A lysine on the surface of carboxymuconolactone decarboxylase from Alphaproteobacteria stands out at this site, ringed by both loop and framework residues of a nanobody binder. All structures and binding effects here are computed, not measured.

Target sequence: MARVAMVPPDSTDSAVRKVYDHVLKQWGRISNFSRVLAHQPAALMGWALPNDAIRLGNVKADPDYVKIQQLVIIKTSALNCSAYCMSHNVPLGRKVGLSEAQIKAAQGQDYMASPDLDDRQKAAVRWAEAVTRMTARDDDEAFAAMKRHFTEKQIVELTVFCGMWNYSNRLCEALHVDLERPDKRIEFQEG

Starting nanobody: QVQLVESGGGLVQAGGSLRLSCAASGFTGSINIMAWYRQAPGKEREWVAAIENIFLLPRYADSVKGRFTISRDNAKNTVYLQMNSLKPEDTAVYYCNVLKFIRGFDGIDYWGQGTQVTVSA

Predicted structure:
């Protein structure tokens, strides 16, 4: 049970409506995370805009990098033991083309030895771990690996995702955000 | 019914310009990404440009950067491709593509029938 009431998807509060319309436009649903965060509509919008823009900006241009974005999110969520964020981002990993072996490797501690991740993917997962554990400041090897495989823009984007999912993981755990059950999908609202 | 109607193709000399349009109709709700692909004879279809619906930020394949400009008009659900400094290697059928998400990144791609662009030397 969530520690706070979840704002209804059909709320008529004008500030809530603006942010819910954005979320529906981009994702076709309003998640329980969004319904908790919607108590402060500006916080929900501030989270959604950078997440959505970075993801959408690469879907067509660089599908392999979109897979890496999901590996970073999955690793961050696994390290923070966020069942909620995993429940969303593991299925998203499948949809962007990650194999089950790649998803499992990212969730585990032995990913650097995995035959299922290439060096570029390993660099990103290692970076997500370093950022999450707050060791990245002095981890010159992890950063050197990032520089070998990613542009400066991509390094910033992946680091932003590490930060954002550390944010989301902590919010979901602290407020006991309920899992969406597979048979109780959030209804899509059209126009 | 969902329809994507491309226009603006044709024959042009190298160095010339063309502007492609694609009008999307029959969609309920928002279109997340509008894009252009092309397919030259004997080659696989390749991505050319895309534009998302949040900040209208364009992305381009390396082969067209600096020469092509994508834009979209959300009120008309129309995407444009301004093609300048055309080269013979730009000769292809150009396809409009739209992506609409229905559940997170679980989206449906829709394709137009294509419009021929021919660039003569």
């Amino acid at each position: 049970m969530a520690r706070v009431a979840m704002v209804p998807p059909d709320s008529t509060d004008s500030a809530v409506r603006k942010v819910y319309d954005h979320v529906l436009k981009q994702w076709g649903r309003i998640s329980n995370f969004s319904r908790v965060l919607a108590h402060q509509p500006a916080a929900l919008m501030g989270w959604a805009l950078p997440n959505d823009a970075i993801r959408l900006g690469n879907v067509k241009a660089d599908p392999d990098y979109v897979k890496i974005q999901q590996l970073v999110i999955i690793k961050t969520s696994a390290l923070n033991c966020s069942a909620y964020c995993m429940s969303h981002n593991v299925p998203l990993g499948r949809k962007v083309g990650l194999s089950e072996a790649q998803i499992k490797a990212a969730q585990g501690q032995d990913y650097m030895a995995s035959p299922d991740l290439d060096d570029r993917q390993k660099a990103a997962v290692r970076w997500a771990e370093a950022v999450t554990r707050m060791t990245a400041r002095d981890d010159d090897e992890a950063f050197a690996a990032m520089k070998r495989h990613f542009t400066e823009k991509q390094i910033v984007e992946l680091t932003v995702f590490c930060g954002m999912w550390n944010y989301s993981n902590r919010l979901c755990e602290a407020l006991h955000v309920d899992l969406e059950r597979p048979d109780k999908r959030i209804e899509f609202q059209e126009g | 019914q969902v329809q994507l109607v491309e226009s603006g193709g044709g024959l042009v000399q190298a160095g010339g310009s063309l502007r492609l349009s694609c009008a999307a109709s029959g969609f309920t709700g928002s279109i997340n990404i509008m894009a252009w692909y092309r397919q030259a004879p004997g080659k696989e279809r390749e991505w050319v440009a895309a534009i998302e619906n949040i900040f209208l930020l364009p992305r381009y394949a390396d082969s067209v950067k600096g020469r092509f400009t994508i834009s979209r008009d959300n009120a008309k659900n129309t995407v444009y491709l301004q093609m300048n400094s055309l080269k013979p290697e730009d000769t292809a059928v150009y396809y409009c593509n739209v992506l609409k998400f229905i559940r997170g990144f679980d989206g449906i791609d829709y394709w137009g029938q294509g419009t021929q662009v021919t660039v003569s030397a």

Numbering is sequential along each chain, making that lysine target Lys60. Each step mutates the reference, the best nanobody so far, and mutations carry forward only where stated.

## Step 1

Problem: Binder Ile33 touches target Leu56, Val59 and Lys60, while Ile54 meets target His22, Gln26, Asp52, Ala53 and Leu56. Binder Phe55 and Phe101 rest on target Ala53 and Leu56, respectively. What does Ile33Val/Ile54Val/Phe55Leu/Phe101Lys do to the interaction?

Solution: It is predicted to loosen it greatly, and no reliable binding pose emerges. Shrinking three hydrophobic side chains and charging a fourth probably removes too much packing.

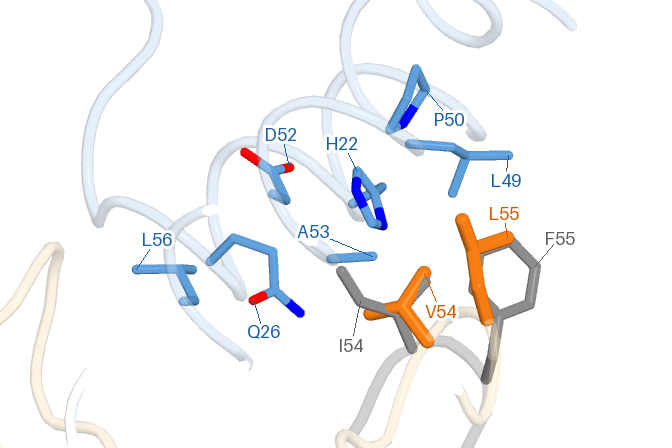
Ile54Val/Phe55Leu is shown with old side chains gray, new ones orange, and target residues including Gln26, Ala53 and Leu56 blue. These views use one predicted model apiece and draw its polar contacts as dashes; the text counts only contacts that most of the models share.

## Step 2

Problem: Binder Thr28, in CDR1, has no consistent target contact. Is Thr28Val an upgrade or a downgrade?

Solution: Neither; the prediction is a sideways move. Valine also finds no steady partner, so the lost hydroxyl seems unimportant.

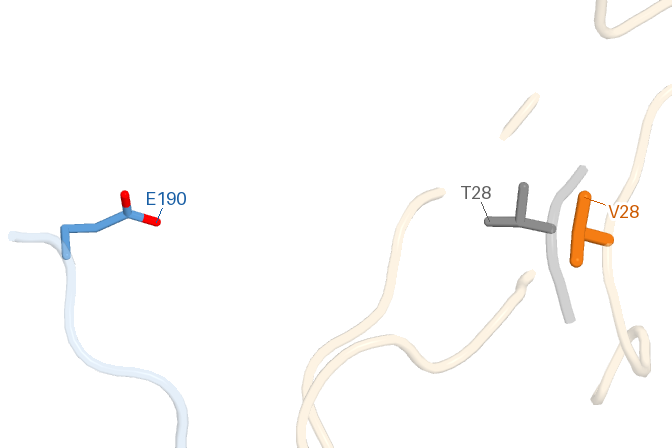
Thr28Val is shown with target Glu190.

## Step 3

Problem: Binder Arg103, in CDR3, lies against target Arg29. Does binding survive Arg103Lys intact?

Solution: Yes, predicted binding is about the same. Lysine keeps the positive charge and grazes target Trp27 and Arg29. Two hydrogen bonds to target Gln26 vanish, one from binder Asn53 and one from binder Asn32 to its backbone, suggesting both are dispensable.

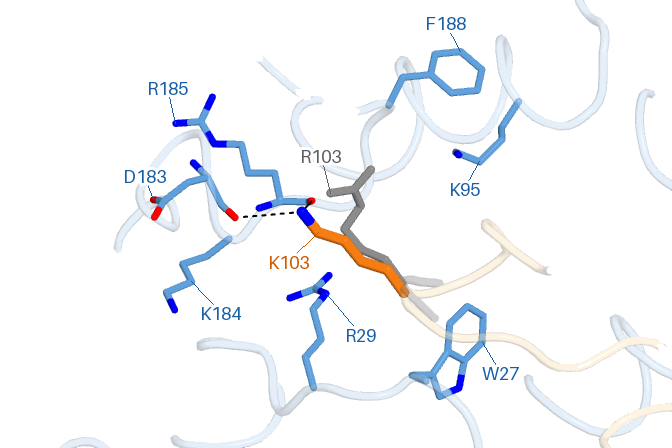
Arg103Lys is shown with target Trp27 and Arg29.

## Step 4

Problem: Binder Asn32, in CDR1, hydrogen-bonds to the side chain and backbone of target Gln26. Does Asn32Tyr favour or disfavour binding?

Solution: It strongly disfavours predicted binding, leaving no dependable pose. The large ring probably cannot reproduce the small amide's hydrogen-bond geometry.

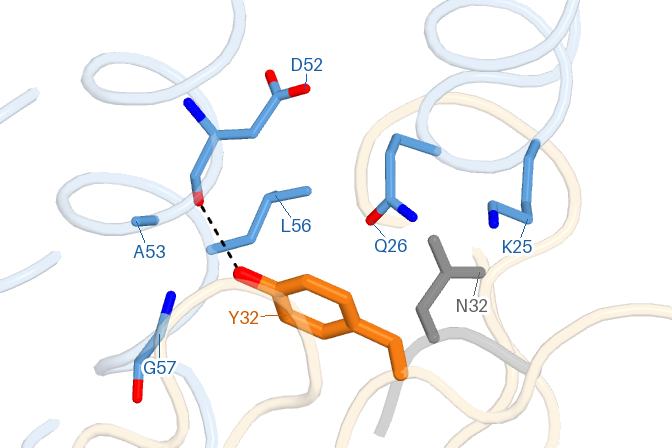
Asn32Tyr is shown with target Lys25, Gln26 and Leu56.

## Step 5

Problem: Binder Asn32 bonds to target Gln26, Ile54 and Phe101 share target Leu56, and Phe105 contacts target Trp27, Arg55, Val59 and Leu92. Would Asn32Thr/Ile54Lys/Phe101Met/Phe105Leu be expected to raise or lower binding?

Solution: Lower it sharply, most likely. The model yields no trustworthy complex. Burying a charge at binder position 54 while losing an amide and two rings could explain this, but the effects cannot be separated.

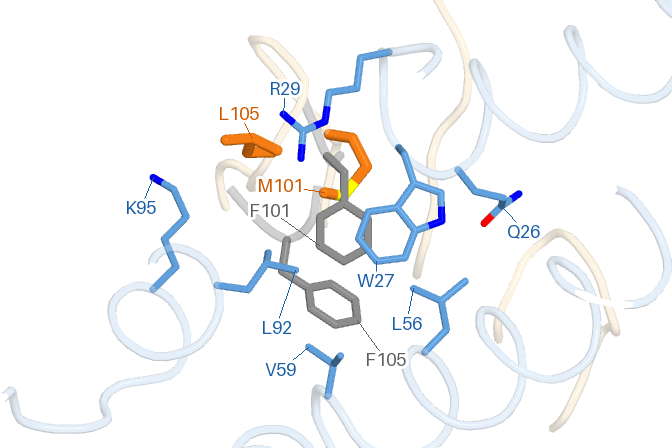
Phe101Met/Phe105Leu is overlaid on the reference pose with target Trp27, Leu56 and Leu92.

## Step 6

Problem: Binder Asn32 holds target Gln26, Ile102 brushes target Trp27 and Gly28, Phe105 leans on target Trp27 and Leu92, and Asp106 pairs with target Lys95. Would ordering Asn32Val/Ile102Leu/Phe105Glu/Asp106Glu give me a better binder?

Solution: No, a much worse one is predicted, with no convincing pose. Valine's side chain cannot hydrogen-bond, and glutamate plausibly suits the ring's largely nonpolar surroundings poorly.

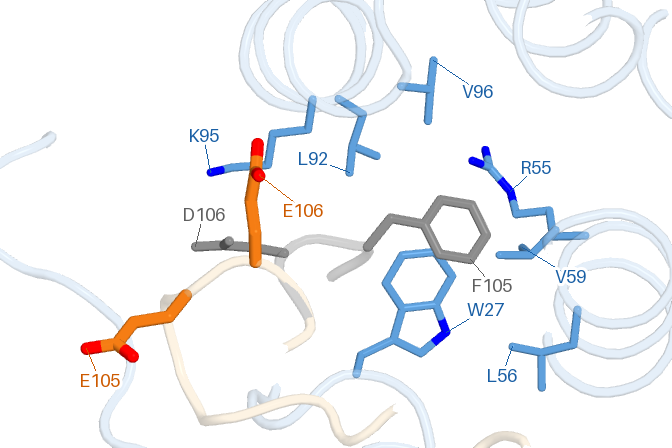
Phe105Glu/Asp106Glu is overlaid on the reference pose with target Trp27, Leu92 and Lys95.

## Step 7

Problem: Asn32Leu replaces the binder's amide at target Gln26 with a similarly sized hydrocarbon. What does it do to the interaction?

Solution: It loosens the modelled interaction, and the pose becomes uncertain. Together with the tyrosine result, this suggests the position needs both compactness and polarity.

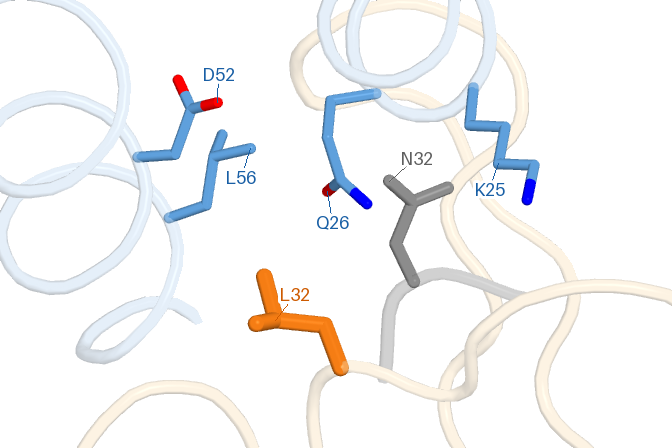
Asn32Leu is shown with target Gln26 and Leu56.

## Step 8

Problem: Binder Ile33 touches target Leu56, Val59 and Lys60, Phe101 touches target Leu56, and Ile102 skims target Trp27 and Gly28. The binder's own Leu56 has no steady contact. Is Ile33Val/Leu56Asn/Phe101Leu/Ile102Phe an upgrade or a downgrade?

Solution: A predicted upgrade, and the new reference. Binder Val33 keeps target Leu56 and Lys60, Leu101 makes only glancing contact, and Asn56 and Phe102 have no steady partners. Elsewhere, binder Ile54 reaches target Leu49 and binder Arg59 forms a salt bridge with target Glu157, while two hydrogen bonds to target Gln26 disappear. A resettled interface may explain the gain, but no single mutation can be credited.

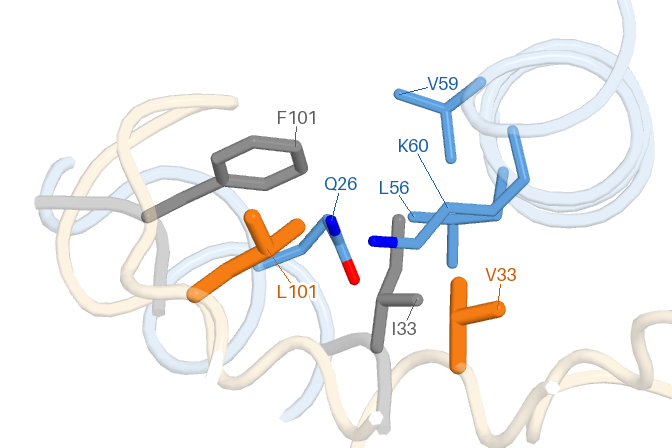
Ile33Val/Phe101Leu is shown with target Leu56, Val59 and Lys60.

## Step 9

Problem: Binder Glu52 contacts target Leu56, and Ile54 nestles among target Leu49, Asp52, Ala53 and Leu56. Binder Leu99 grazes target Val59 and Lys60, and Arg103 neighbours target Arg29. Does binding survive Glu52Asp/Ile54Phe/Leu99Ala/Arg103Leu intact?

Solution: No, predicted binding weakens greatly, with no reliable pose. The ring may crowd binder position 54 while the shorter side chains leave gaps.

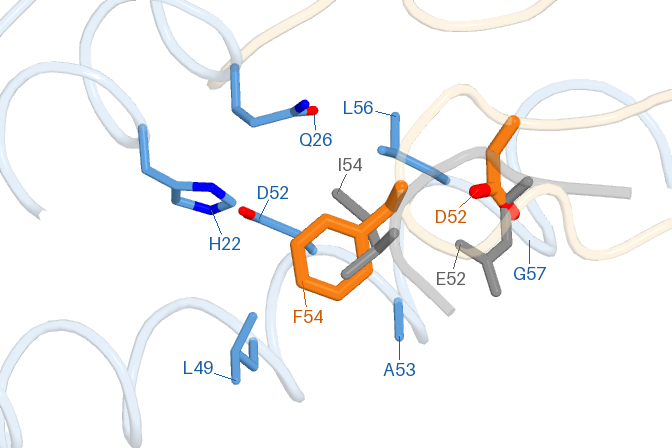
Glu52Asp/Ile54Phe is shown with target Leu49, Ala53 and Leu56.

## Step 10

Problem: Binder Phe105 now rests on target Trp27 and Arg55, while binder Asn56, Phe102 and Gly107 lack steady contacts. Does Asn56Leu/Phe102Ile/Phe105Leu/Gly107Ala favour or disfavour binding?

Solution: It disfavours computed binding. Binder Leu105 meets target Arg55, Leu92 and Val96 but leaves target Trp27, and the other new residues touch little or nothing. Lost aromatic packing is a plausible cause, though two earlier mutations are also undone and a flexible glycine is replaced.

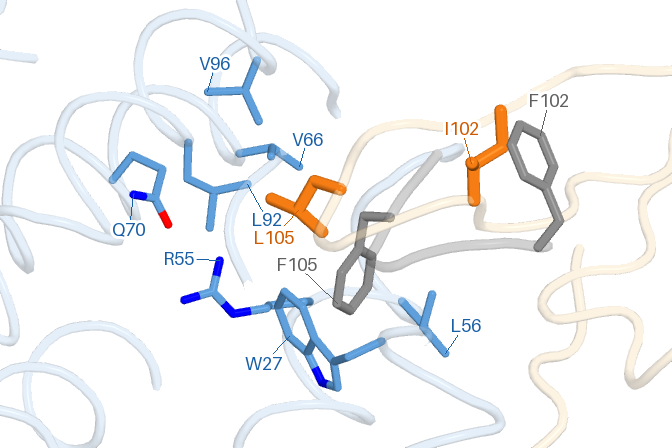
Phe102Ile/Phe105Leu is shown with target Trp27, Arg55 and Leu92.

## Step 11

Problem: Binder Arg103 sits near target Arg29. Would Arg103Glu be expected to raise or lower binding?

Solution: Raise it, according to the prediction, so this becomes the reference. Glutamate lightly touches target Trp27, Gly28, Arg29 and Glu187. Relief of repulsion between positive charges is the likely reason, consistent with lysine making no difference.

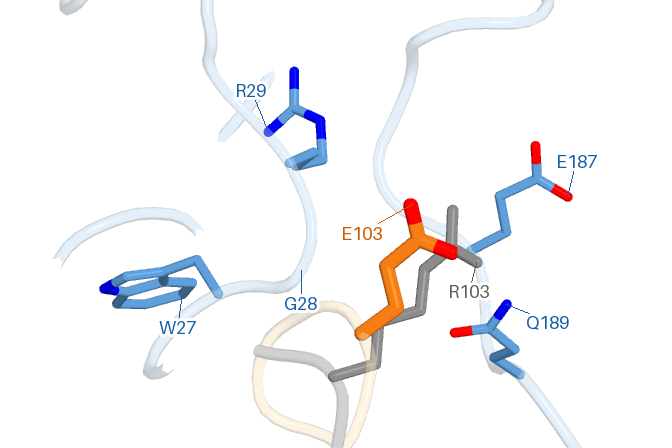
Arg103Glu is shown with target Trp27, Gly28 and Arg29.

## Step 12

Problem: Binder Ile54, in CDR2, fits against target Gln26, Leu49, Asp52, Ala53 and Leu56. Would ordering Ile54Phe give me a better binder?

Solution: No, a far worse one is expected. The ring reaches target His22 but leaves target Gln26 and Leu56, and binder Asn32 and Val33 also lose that leucine. Extra bulk seems to pry the neighbouring contacts apart.

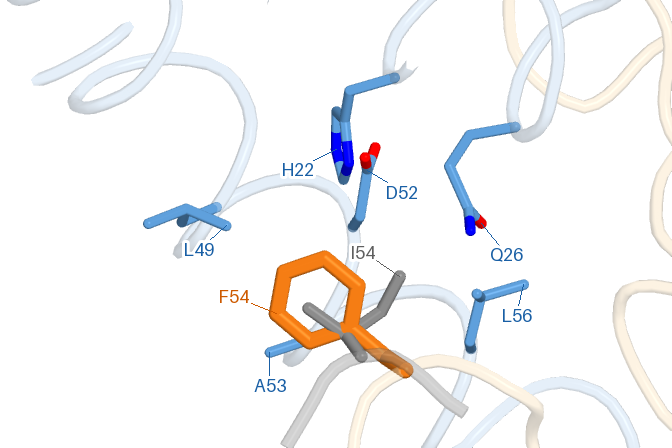
Ile54Phe is shown with target His22, Leu49 and Leu56.

## Step 13

Problem: Binder Glu52, also in CDR2, lies against target Leu56. What does Glu52Tyr do to the interaction?

Solution: It greatly loosens the predicted interaction. Tyrosine touches target Leu56 and Gly57 and hydrogen-bonds to the backbone of target Gly57, Lys60 and Ala61. However, binder Asn32 loses its bond to target Gln26, and binder Asn32 and Val33 both leave target Leu56. The new bonds apparently cannot repay that disruption.

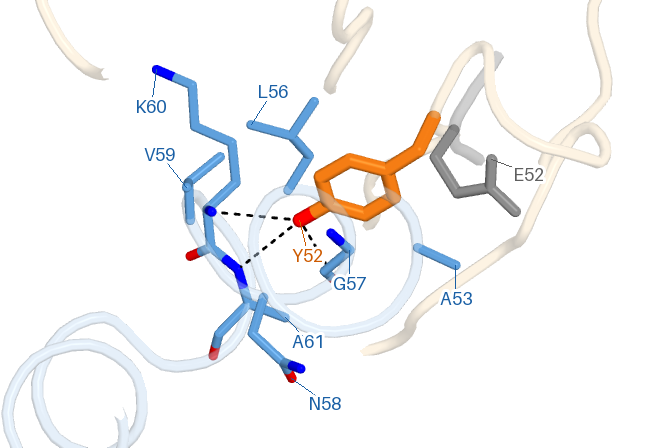
Glu52Tyr is shown with target Leu56, Gly57, Lys60 and Ala61.

## Step 14

Problem: Binder Val33, in CDR1, touches target Leu56 and Lys60. Is Val33Met an upgrade or a downgrade?

Solution: A large predicted downgrade. Methionine keeps both partners, though binder Ala50 loses target Lys60 and binder Ile54 loses target Leu49. These changes hardly explain so large a drop; perhaps the space suits β-branched valine or isoleucine better than a long, flexible chain.

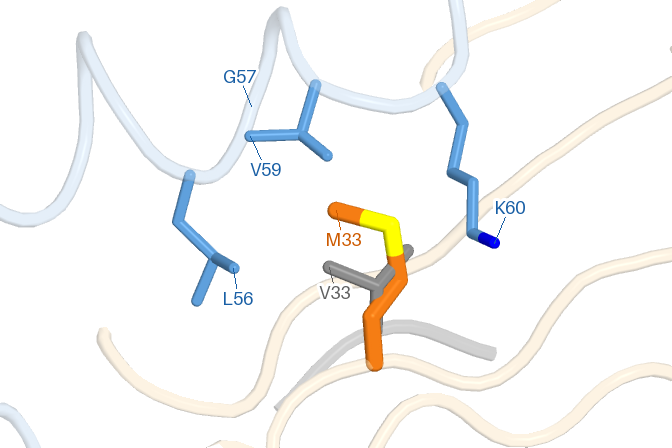
Val33Met is shown with target Leu56 and Lys60.

## Step 15

Problem: Binder Leu101, in CDR3, grazes target Gln26 and Leu56. Does binding survive Leu101Phe intact?

Solution: Yes, and predicted binding improves, making this the reference. The restored ring presses against target Trp27 and Leu56, and both lost hydrogen bonds to target Gln26 return, although the salt bridge to target Glu157 goes. Phenylalanine probably fills the space better, suggesting that step 8 gains despite Phe101Leu.

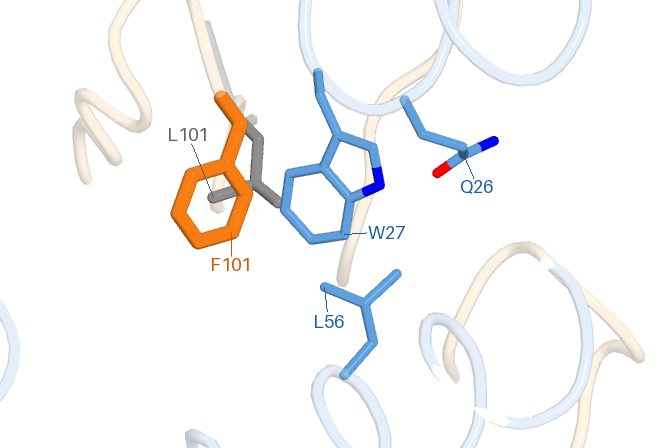
Leu101Phe is shown with target Gln26, Trp27 and Leu56.

## Step 16

Problem: Binder Lys100, in CDR3, makes faint contact with target Lys25. Does Lys100Thr favour or disfavour binding?

Solution: It strongly disfavours modelled binding. Threonine has no steady partner, and binder Asn32, Tyr37 and Ile54 each lose a contact. The lysine's own contact does not explain this; a change in loop shape might.

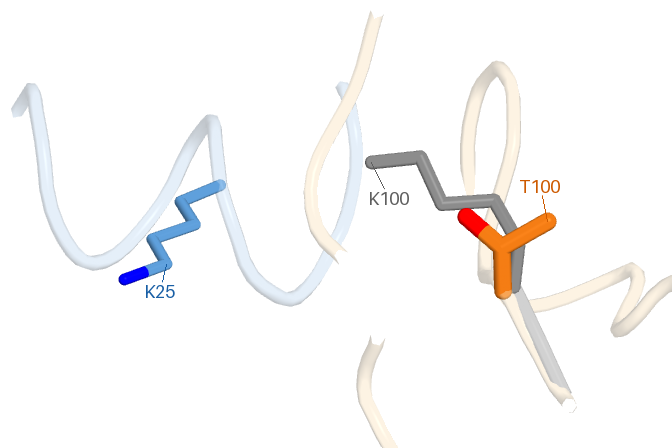
Lys100Thr is shown with target Lys25.

## What does this target want?

The best design comes from step 15. It carries Ile33Val/Leu56Asn/Ile102Phe/Arg103Glu and is predicted to bind far better than the start.

Final nanobody: QVQLVESGGGLVQAGGSLRLSCAASGFTGSINVMAWYRQAPGKEREWVAAIENIFNLPRYADSVKGRFTISRDNAKNTVYLQMNSLKPEDTAVYYCNVLKFFEGFDGIDYWGQGTQVTVSA

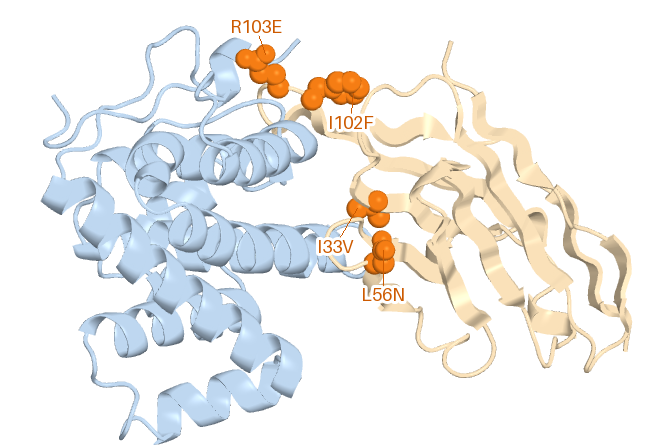
The final complex shows the target pale blue, the binder pale orange, and side chains that differ from the start as orange spheres.

The predictions favour a close fit around target Leu56, supplied by β-branched Val33 and Ile54, Glu52 and aromatic Phe101 on the binder. They favour the small amide of binder Asn32 at target Gln26, and glutamate over a positive residue at binder position 103. Binder Lys100 is worth keeping, and probably so is Phe105 against target Trp27. Binder Asn97 and Asp109 provide polar partners for target Lys60, as Asp106 does for target Lys95, though none is tested alone.

The predictions disfavour nonpolar or bulky residues at binder position 32, methionine at 33, and aromatic rings at 52 or 54. New contacts do not appear to compensate for disturbing the packing around target Leu56.